Engineer: How does a helical binder grip a surface where greasy side chains lie among charges of both signs? That is the problem on this archaeal cyclophilin TM1367-like domain-containing protein.

The target is MNSDAGLVPITIELFSIGQINGHIIRYIAPHSADAIIDKIPFVLRGRFNFGPKKYWTLLGLGIHKGPNSKSRKHVERGDIVYNPKTDELIIVIENVEMPNKVNLIGKVSSNLELLLEAKNGLNTKILKKH

The starting binder, 89 residues long, is NFSPVSREALAERERLRAEVARLAADPNATLADVEQVYNQARAALKEVKKSDVSDEEKLIVQGRFDLLFDPIDRLQEEVERREAEAARQ

Predicted complex (target, then binder):
């Protein structure tokens, strides 16, 4: 495990499918990132965007943090982002322009392709890795 | 026994459940129609999640909204299937 204190390793568990590995990056959007870290572990239902599958959204996060100067609409495969407009955590599957600026709060490191086996409503658990 | 904010959200949930049923019976329903209902549902849930009601009440309301999100998800899949089939013809 790396020793960078600004990176918090996490597991994204897709119930009955498998685990995706990644990390939270604390220093890009620290208010959002730290609020998410403080809520871990949690389970939320996930779903794909409408239309072609570009991202997986975890509904009802409950942190209510705002955007900052580094918020962006362009997101890339493997990004983990917080949408301050909708208060949702999002795992990006394919490069896309989001409908509003979002906060980059992490990156997937492995197993992102497992999301393509998911169906809307699948329970998704976020855990800290130790 | 719900707080006023939760009662308002649950009333909106019931309205949206009826709207989902109406769209499910409508052969001309579009993905935009379903997305509008989804957006209204998540806005109502967000109002409860940001309020000062107890964590227990938030969990109960979330569970009630998950029961609304299930048929929204199925409707999305059905409309996507119909639109894909129409595009092939």
């Amino acid at each position: 495990m790396n020793s960078d204190a600004g990176l918090v390793p996490i597991t994204i568990e897709l119930f009955s499918i498998g685990q995706i590995n990644g990390h939270i990056i604390r220093y890009i959007a620290p208010h959002s990132a730290d609020a998410i870290i403080d809520k871990i572990p949690f389970v939320l239902r996930g779903r794909f965007n409408f239309g072609p599958k570009k991202y997986w959204t975890l509904l009802g996060l409950g942190i209510h943090k705002g955007p900052n100067s580094k918020s962006r609409k362009h997101v890339e495969r493997g990004d983990i982002v917080y949408n301050p407009k909708t208060d949702e955590l999002i795992i990006v599957i394919e490069n896309v322009e989001m409908p509003n600026k979002v906060n980059l709060i992490g990156k997937v490191s492995s197993n992102l392709e497992l999301l393509l086996e998911a169906k809307n409503g699948l329970n998704t658990k976020i855990l800290k890795k130790h | 026994n719900f707080s006023p904010v939760s009662r308002e959200a649950l009333a909106e949930r019931e309205r949206l459940r009826a709207e989902v049923a109406r769209l499910a019976a409508d052969p001309n329903a579009t993905l935009a129609d379903v997305e509008q209902v989804y957006n209204q549902a998540r806005a109502a849930l967000k109002e409860v999640k940001k309020s000062d009601v107890s964590d227990e009440e938030k969990l109960i309301v979330q569970g009630r909204f998950d029961l609304l999100f299930d048929p929204i998800d199925r409707l999305q899949e059905e409309v996507e299937r119909r639109e894909a089939e129409a595009a092939r013809q």

Analyst: Binder helices 2 and 3 face the target's nonpolar Phe50 and Leu59, positive Arg45 and Arg47, and negative Glu88. All structures and binding effects here are computed, not measured. Each design is compared with the parent sequence, the best so far.

Engineer: What would you expect from mutating binder glutamate 35 to threonine and tyrosine 38 to valine?

Analyst: Expect much weaker binding, with no reliable placement. Both original residues touch target Phe50, and Tyr38 also reaches Arg47 and Leu59 there. Valine is probably too short to span them.

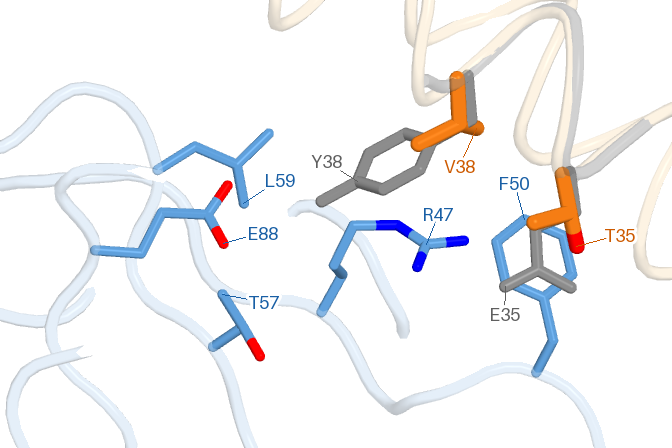
Tyrosine 38 to valine and glutamate 35 to threonine, overlaid on the parent's pose near target Phe50 (old side chains gray, new orange, target blue). The close-ups each come from a single predicted structure, whose polar contacts are dashed; the text goes by what most predictions agree on, which may be fewer bonds.

Engineer: Is valine 34 to methionine, with tyrosine 38 to glycine, deleterious?

Analyst: Yes, severely, in the prediction, and the pose is uncertain. Both positions normally meet target Phe50. Glycine removes the ring and tends to destabilize helices.

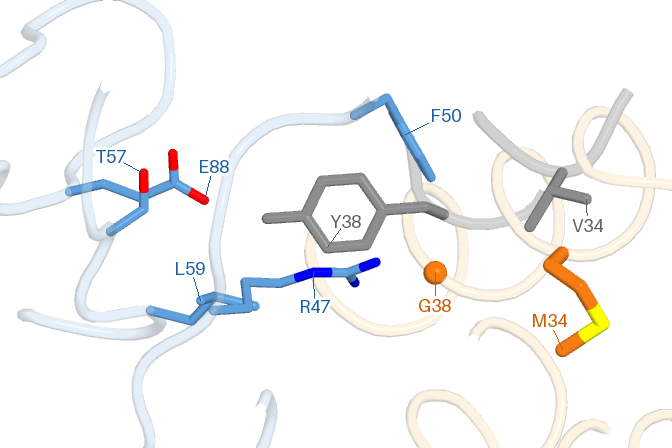
Tyrosine 38 to glycine and valine 34 to methionine, near target Phe50 and Leu59.

Engineer: Do glutamate 35 to proline and aspartate 70 to glutamate weaken binding?

Analyst: They are predicted to, leaving no trustworthy pose. Proline may distort helix 2 beside target Phe50, while lengthening Asp70 could upset its salt bridge to target Arg45.

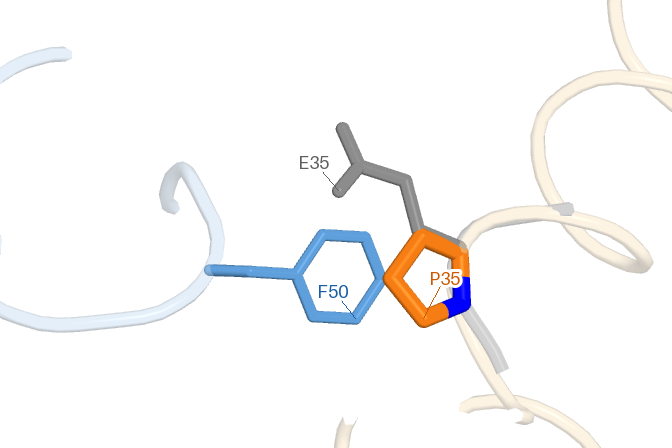
Glutamate 35 to proline, beside target Phe50.

Engineer: Does tyrosine 38 to glutamate, with aspartate 66 to glutamate, outperform the parent sequence?

Analyst: No, it is predicted to underperform. Position 66 still touches target Arg45. Glu38 gains a salt bridge to target Arg47 and keeps Phe50 but loses Leu59, and binder Gln76 loses its hydrogen bond to that arginine. A charge pair seems a poor substitute for the ring.

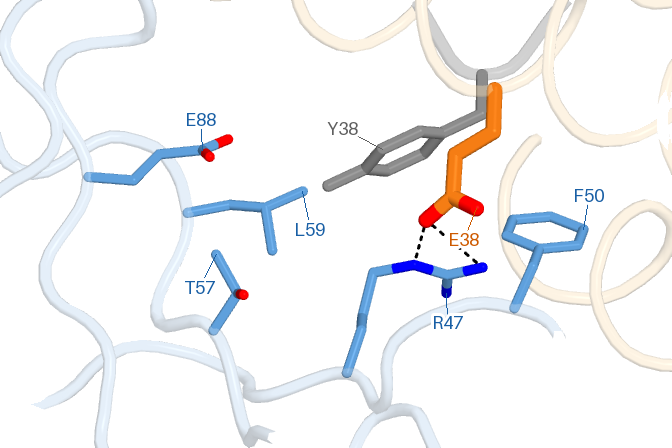
Tyrosine 38 to glutamate, near target Arg47, Phe50 and Leu59.

Engineer: What would you expect from tyrosine 38 to arginine and lysine 46 to glutamine?

Analyst: Expect far weaker binding, without a dependable pose. Arg38 might be repelled by target Arg47, and the hydrogen bond from Lys46 to target Lys85's backbone is at risk.

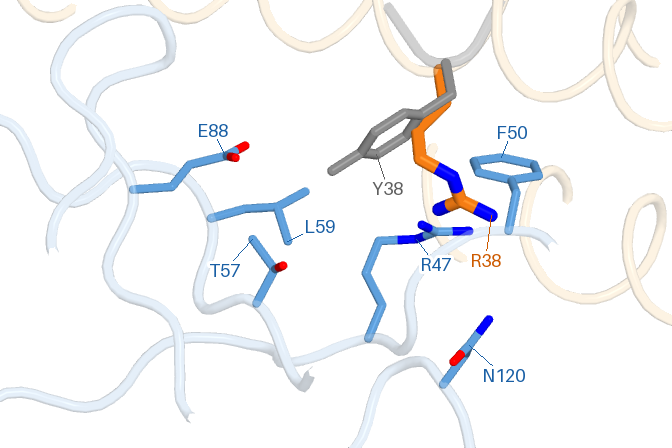
Tyrosine 38 to arginine, overlaid on the parent's pose near target Arg47.

Engineer: Is arginine 42 to glutamate, with glutamine 76 to glutamate, deleterious?

Analyst: No, it is predicted to be highly advantageous and becomes the parent sequence. Glu76 keeps glutamine's contacts with target Phe50 and Asn120 while forming salt bridges to target Arg47 and Lys53. Position 42 gives up its bridge to target Glu88, which now hydrogen-bonds to binder Tyr38, and touches target Leu59. Matching charge at 76 plausibly helps, though neither mutation is isolated.

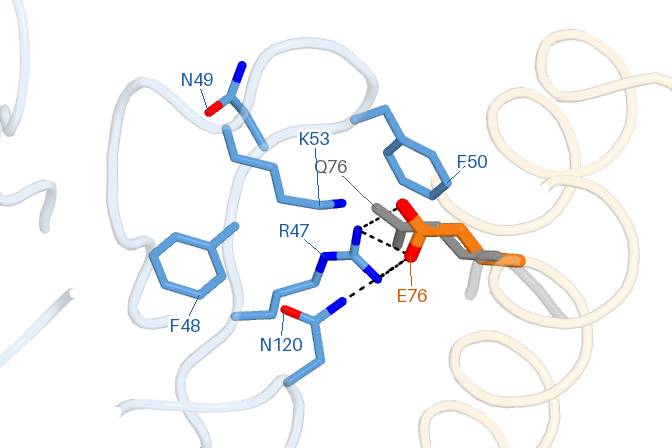
Glutamine 76 to glutamate, among target Arg47, Phe50, Lys53 and Asn120.

Engineer: Do glutamate 42 back to arginine and lysine 46 to phenylalanine weaken binding?

Analyst: No, they strengthen predicted binding, and both carry forward with Glu76. Arg42 regains target Glu88 as Tyr38 loses it. Phe46 trades lysine's hydrogen bonds to the target backbone at Pro84 and Lys85 for contact with target His64, Thr86 and Asp87. Those loops may welcome a broad ring.

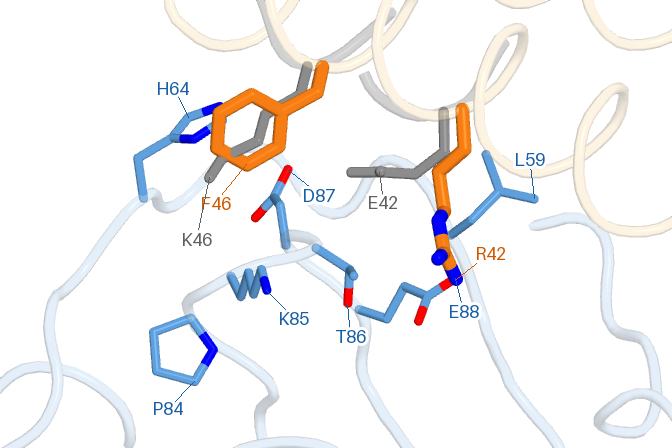
Lysine 46 to phenylalanine and glutamate 42 to arginine, near target His64, Thr86 and Glu88.

Engineer: Does tyrosine 38 to phenylalanine, with lysine 49 to leucine, outperform this parent?

Analyst: No, it underperforms in the model. Phe38 keeps target Arg47 and Phe50 and adds Leu59, but Leu49 cannot make lysine's hydrogen bond to target Gly60's backbone. Binder Glu76 also loses target Lys53.

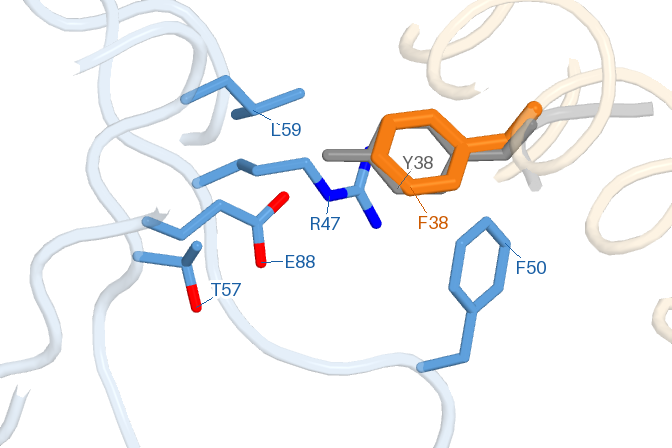
Tyrosine 38 to phenylalanine, near target Arg47, Phe50 and Leu59.

Engineer: What would you expect from alanine 24 to glutamate and lysine 49 to leucine?

Analyst: Expect weaker binding. Position 24, in helix 1, makes no steady target contact either way. The bond to target Gly60 disappears again, along with binder Lys50's backbone bond to target His64, suggesting that Lys49 anchors this end of helix 2.

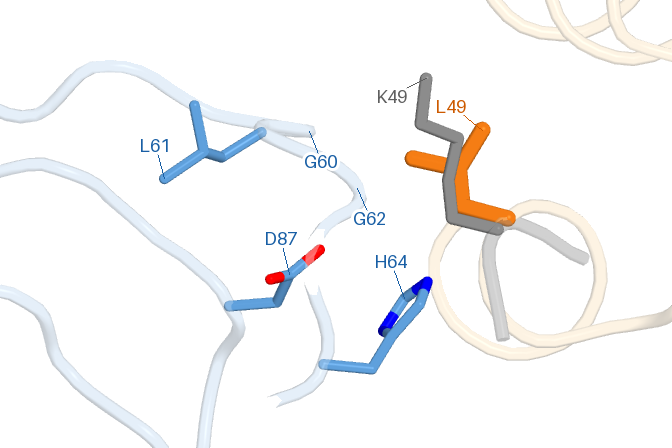
Lysine 49 to leucine, near target Gly60 and His64.

Engineer: Is lysine 49 to leucine, with valine 53 to alanine, deleterious?

Analyst: Yes, markedly, as modelled. Leu49 loses target Gly60 altogether, and binder Phe46 and Lys50 leave target His64. Position 53 has no steady target contact, but may support the binder's loop.

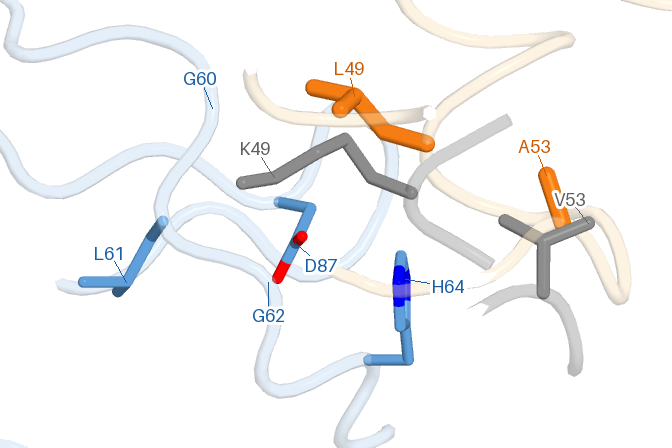
Lysine 49 to leucine and valine 53 to alanine, with target Gly60 and His64.

Engineer: Do alanine 24 to glutamate and tyrosine 38 to phenylalanine weaken binding?

Analyst: Yes, computed binding drops. Phe38 again adds target Leu59, while binder Gln62 loses its bond to that residue's backbone and binder Phe69 leaves target Arg45. Tyrosine's hydroxyl has no steady hydrogen bond to the target in the parent, and Glu24 stays outside the interface, so the cause is unclear.

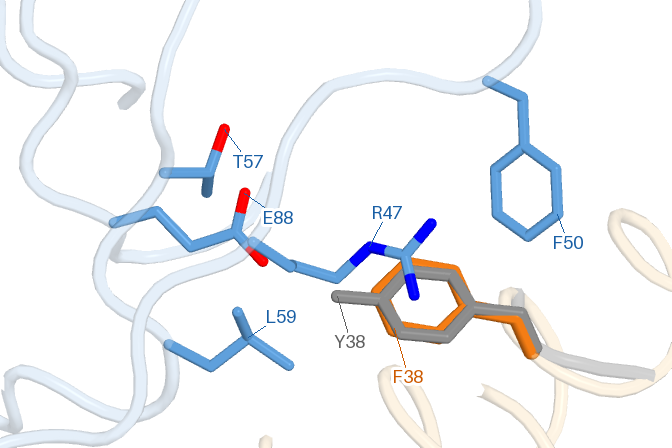
Tyrosine 38 to phenylalanine, with target Phe50, Leu59 and Glu88.

Engineer: Does glutamate 35 to glutamine, with glutamate 76 to aspartate, outperform the parent sequence?

Analyst: No, the prediction is worse. Gln35 still touches target Phe50. Asp76 holds target Arg47 and Phe50 but misses Lys53 and Asn120, presumably because it is one carbon shorter. Binder Glu80 loses that lysine too.

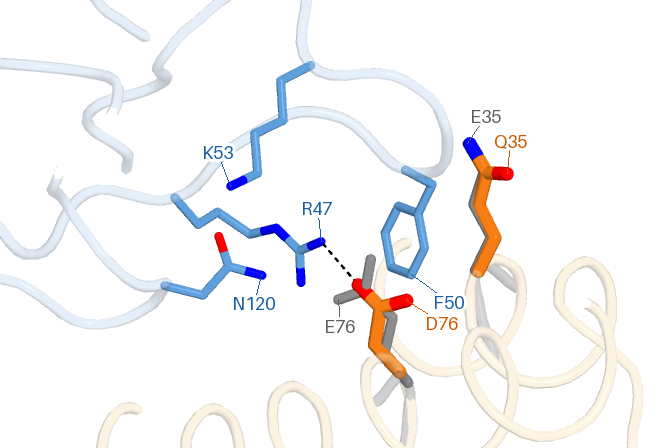
Glutamate 76 to aspartate and glutamate 35 to glutamine, near target Arg47, Phe50 and Lys53.

Engineer: What would you expect from arginine 42 to leucine and phenylalanine 69 to leucine?

Analyst: Expect much weaker binding. Leu42 touches target Glu88 without a salt bridge, and Leu69 meets target Arg45 and Leu59 with a smaller side chain. An earlier design does well without that bridge, so the lost ring may matter too.

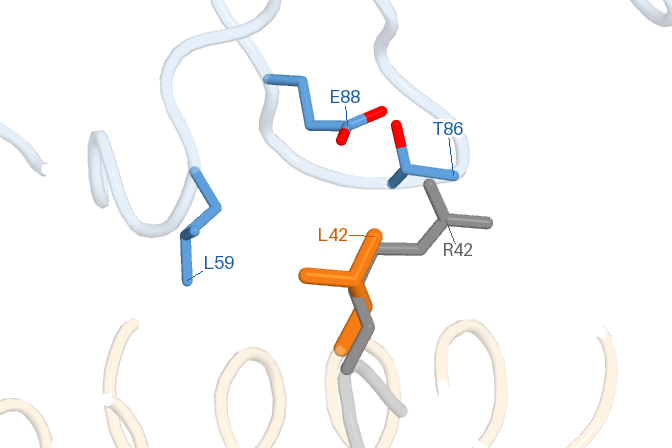
Arginine 42 to leucine, near target Leu59, Thr86 and Glu88.

Engineer: Is valine 34 to alanine, with phenylalanine 46 to methionine, deleterious?

Analyst: No, it is predicted to be neutral, and the parent stays. Ala34 only grazes target Phe50, but binder Leu31 picks up that contact. Met46 loses target His64 yet still covers Thr86 and Asp87, so nonpolar bulk may suffice.

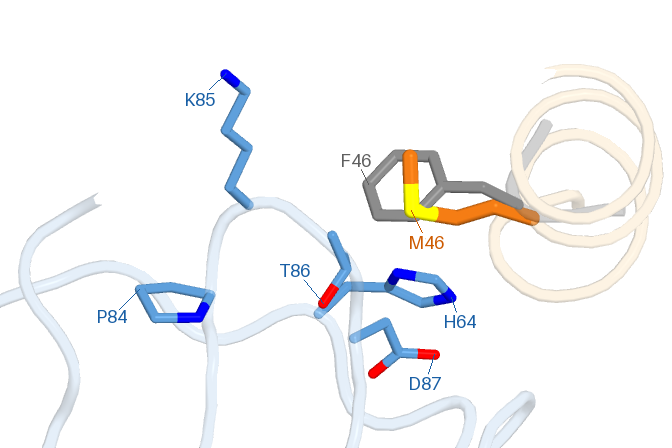
Phenylalanine 46 to methionine, near target His64, Thr86 and Asp87.

Engineer: Do valine 34 to methionine and lysine 50 to serine weaken binding?

Analyst: Yes, according to the model. Met34 hardly reaches target Phe50, and Ser50 touches target His64 without the former backbone hydrogen bond. Both salt bridges to target Lys53 also vanish, for no obvious reason.

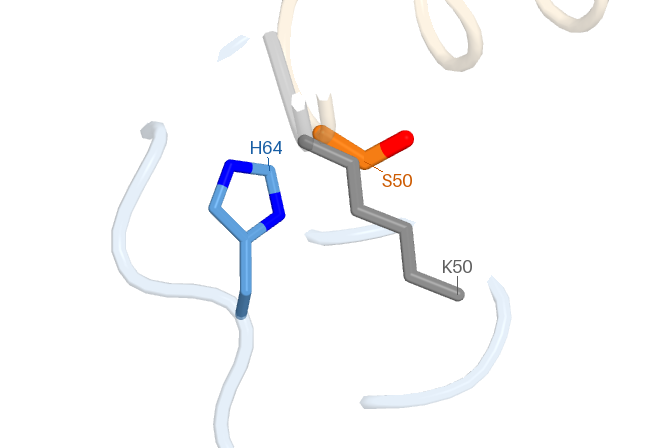
Lysine 50 to serine, beside target His64.

Engineer: Does tyrosine 38 to histidine, with glutamate 76 to valine, outperform the parent sequence?

Analyst: No, it is predicted to fall far short. Both new residues keep only target Phe50. The smaller His38 loses target Arg47, and uncharged Val76 forfeits both salt bridges and the hydrogen bond to target Asn120.

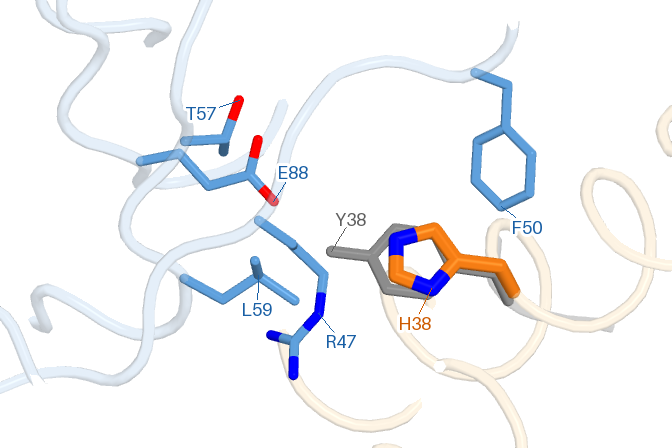
Tyrosine 38 to histidine, near target Arg47 and Phe50.

Engineer: What would you expect from tyrosine 38 to threonine and aspartate 66 to glutamine?

Analyst: Expect far weaker binding and an unresolved pose. Threonine probably cannot cover target Arg47 and Phe50, and Gln66 removes a negative charge beside target Arg45.

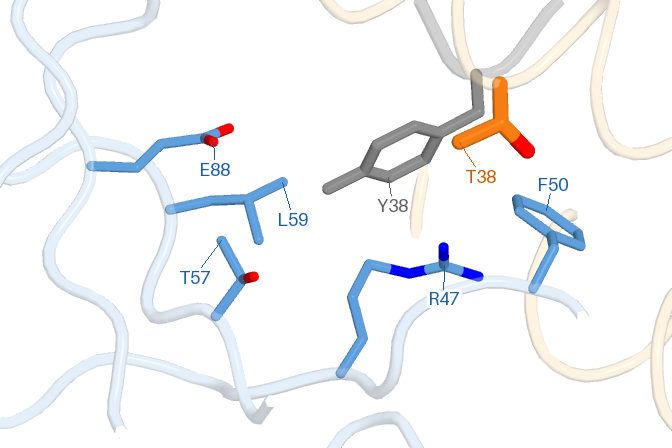
Tyrosine 38 to threonine, near target Arg47 and Phe50.

Engineer: Is glutamate 35 to leucine, with glutamate 76 to tyrosine, deleterious?

Analyst: Yes, strongly, by prediction, with no credible placement. Both glutamates border target Phe50, but adding nonpolar bulk there sacrifices the charge that pairs with target Arg47 and Lys53, a likely cost.

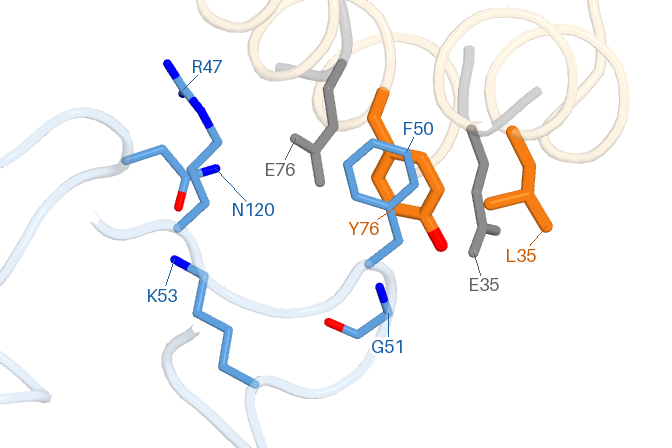
Glutamate 76 to tyrosine and glutamate 35 to leucine, near target Arg47, Phe50 and Lys53.

Engineer: Which design is best overall?

Analyst: The one differing from the start by lysine 46 to phenylalanine and glutamine 76 to glutamate. It is predicted to bind far better, with a confidently modelled interface.

Its sequence is NFSPVSREALAERERLRAEVARLAADPNATLADVEQVYNQARAALFEVKKSDVSDEEKLIVQGRFDLLFDPIDRLEEEVERREAEAARQ

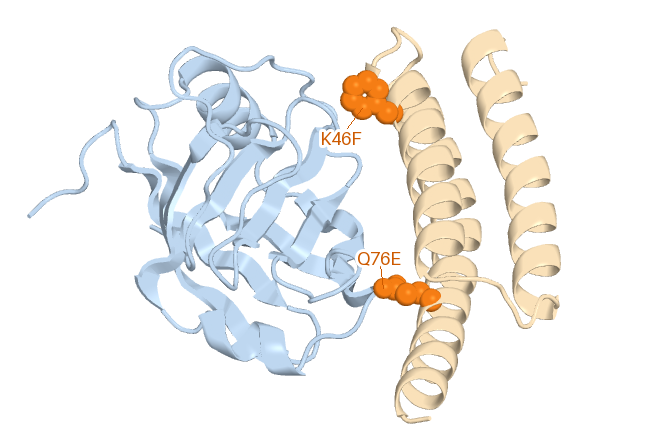
The final complex, target pale blue and binder pale orange, with the changed side chains as orange spheres.

Engineer: What does this target want from a binder?

Analyst: The mutations come in pairs, so individual roles are inferred. On helix 3, the predictions favor acids facing the target's positive charges: binder Asp70 and Asp73 at Arg45, Asp73 and Glu76 at Arg47, and Glu76 and Glu80 at Lys53. Binder Phe69 covers target Leu59.

On helix 2, they favor Tyr38 against target Arg47 and Phe50, Arg42 at target Glu88, phenylalanine or methionine at 46, and Lys49 and Lys50 holding the target's loop from Gly60 to His64. They argue against replacing Tyr38, shortening or neutralizing Glu76, putting leucine at 49, or introducing proline into the helix.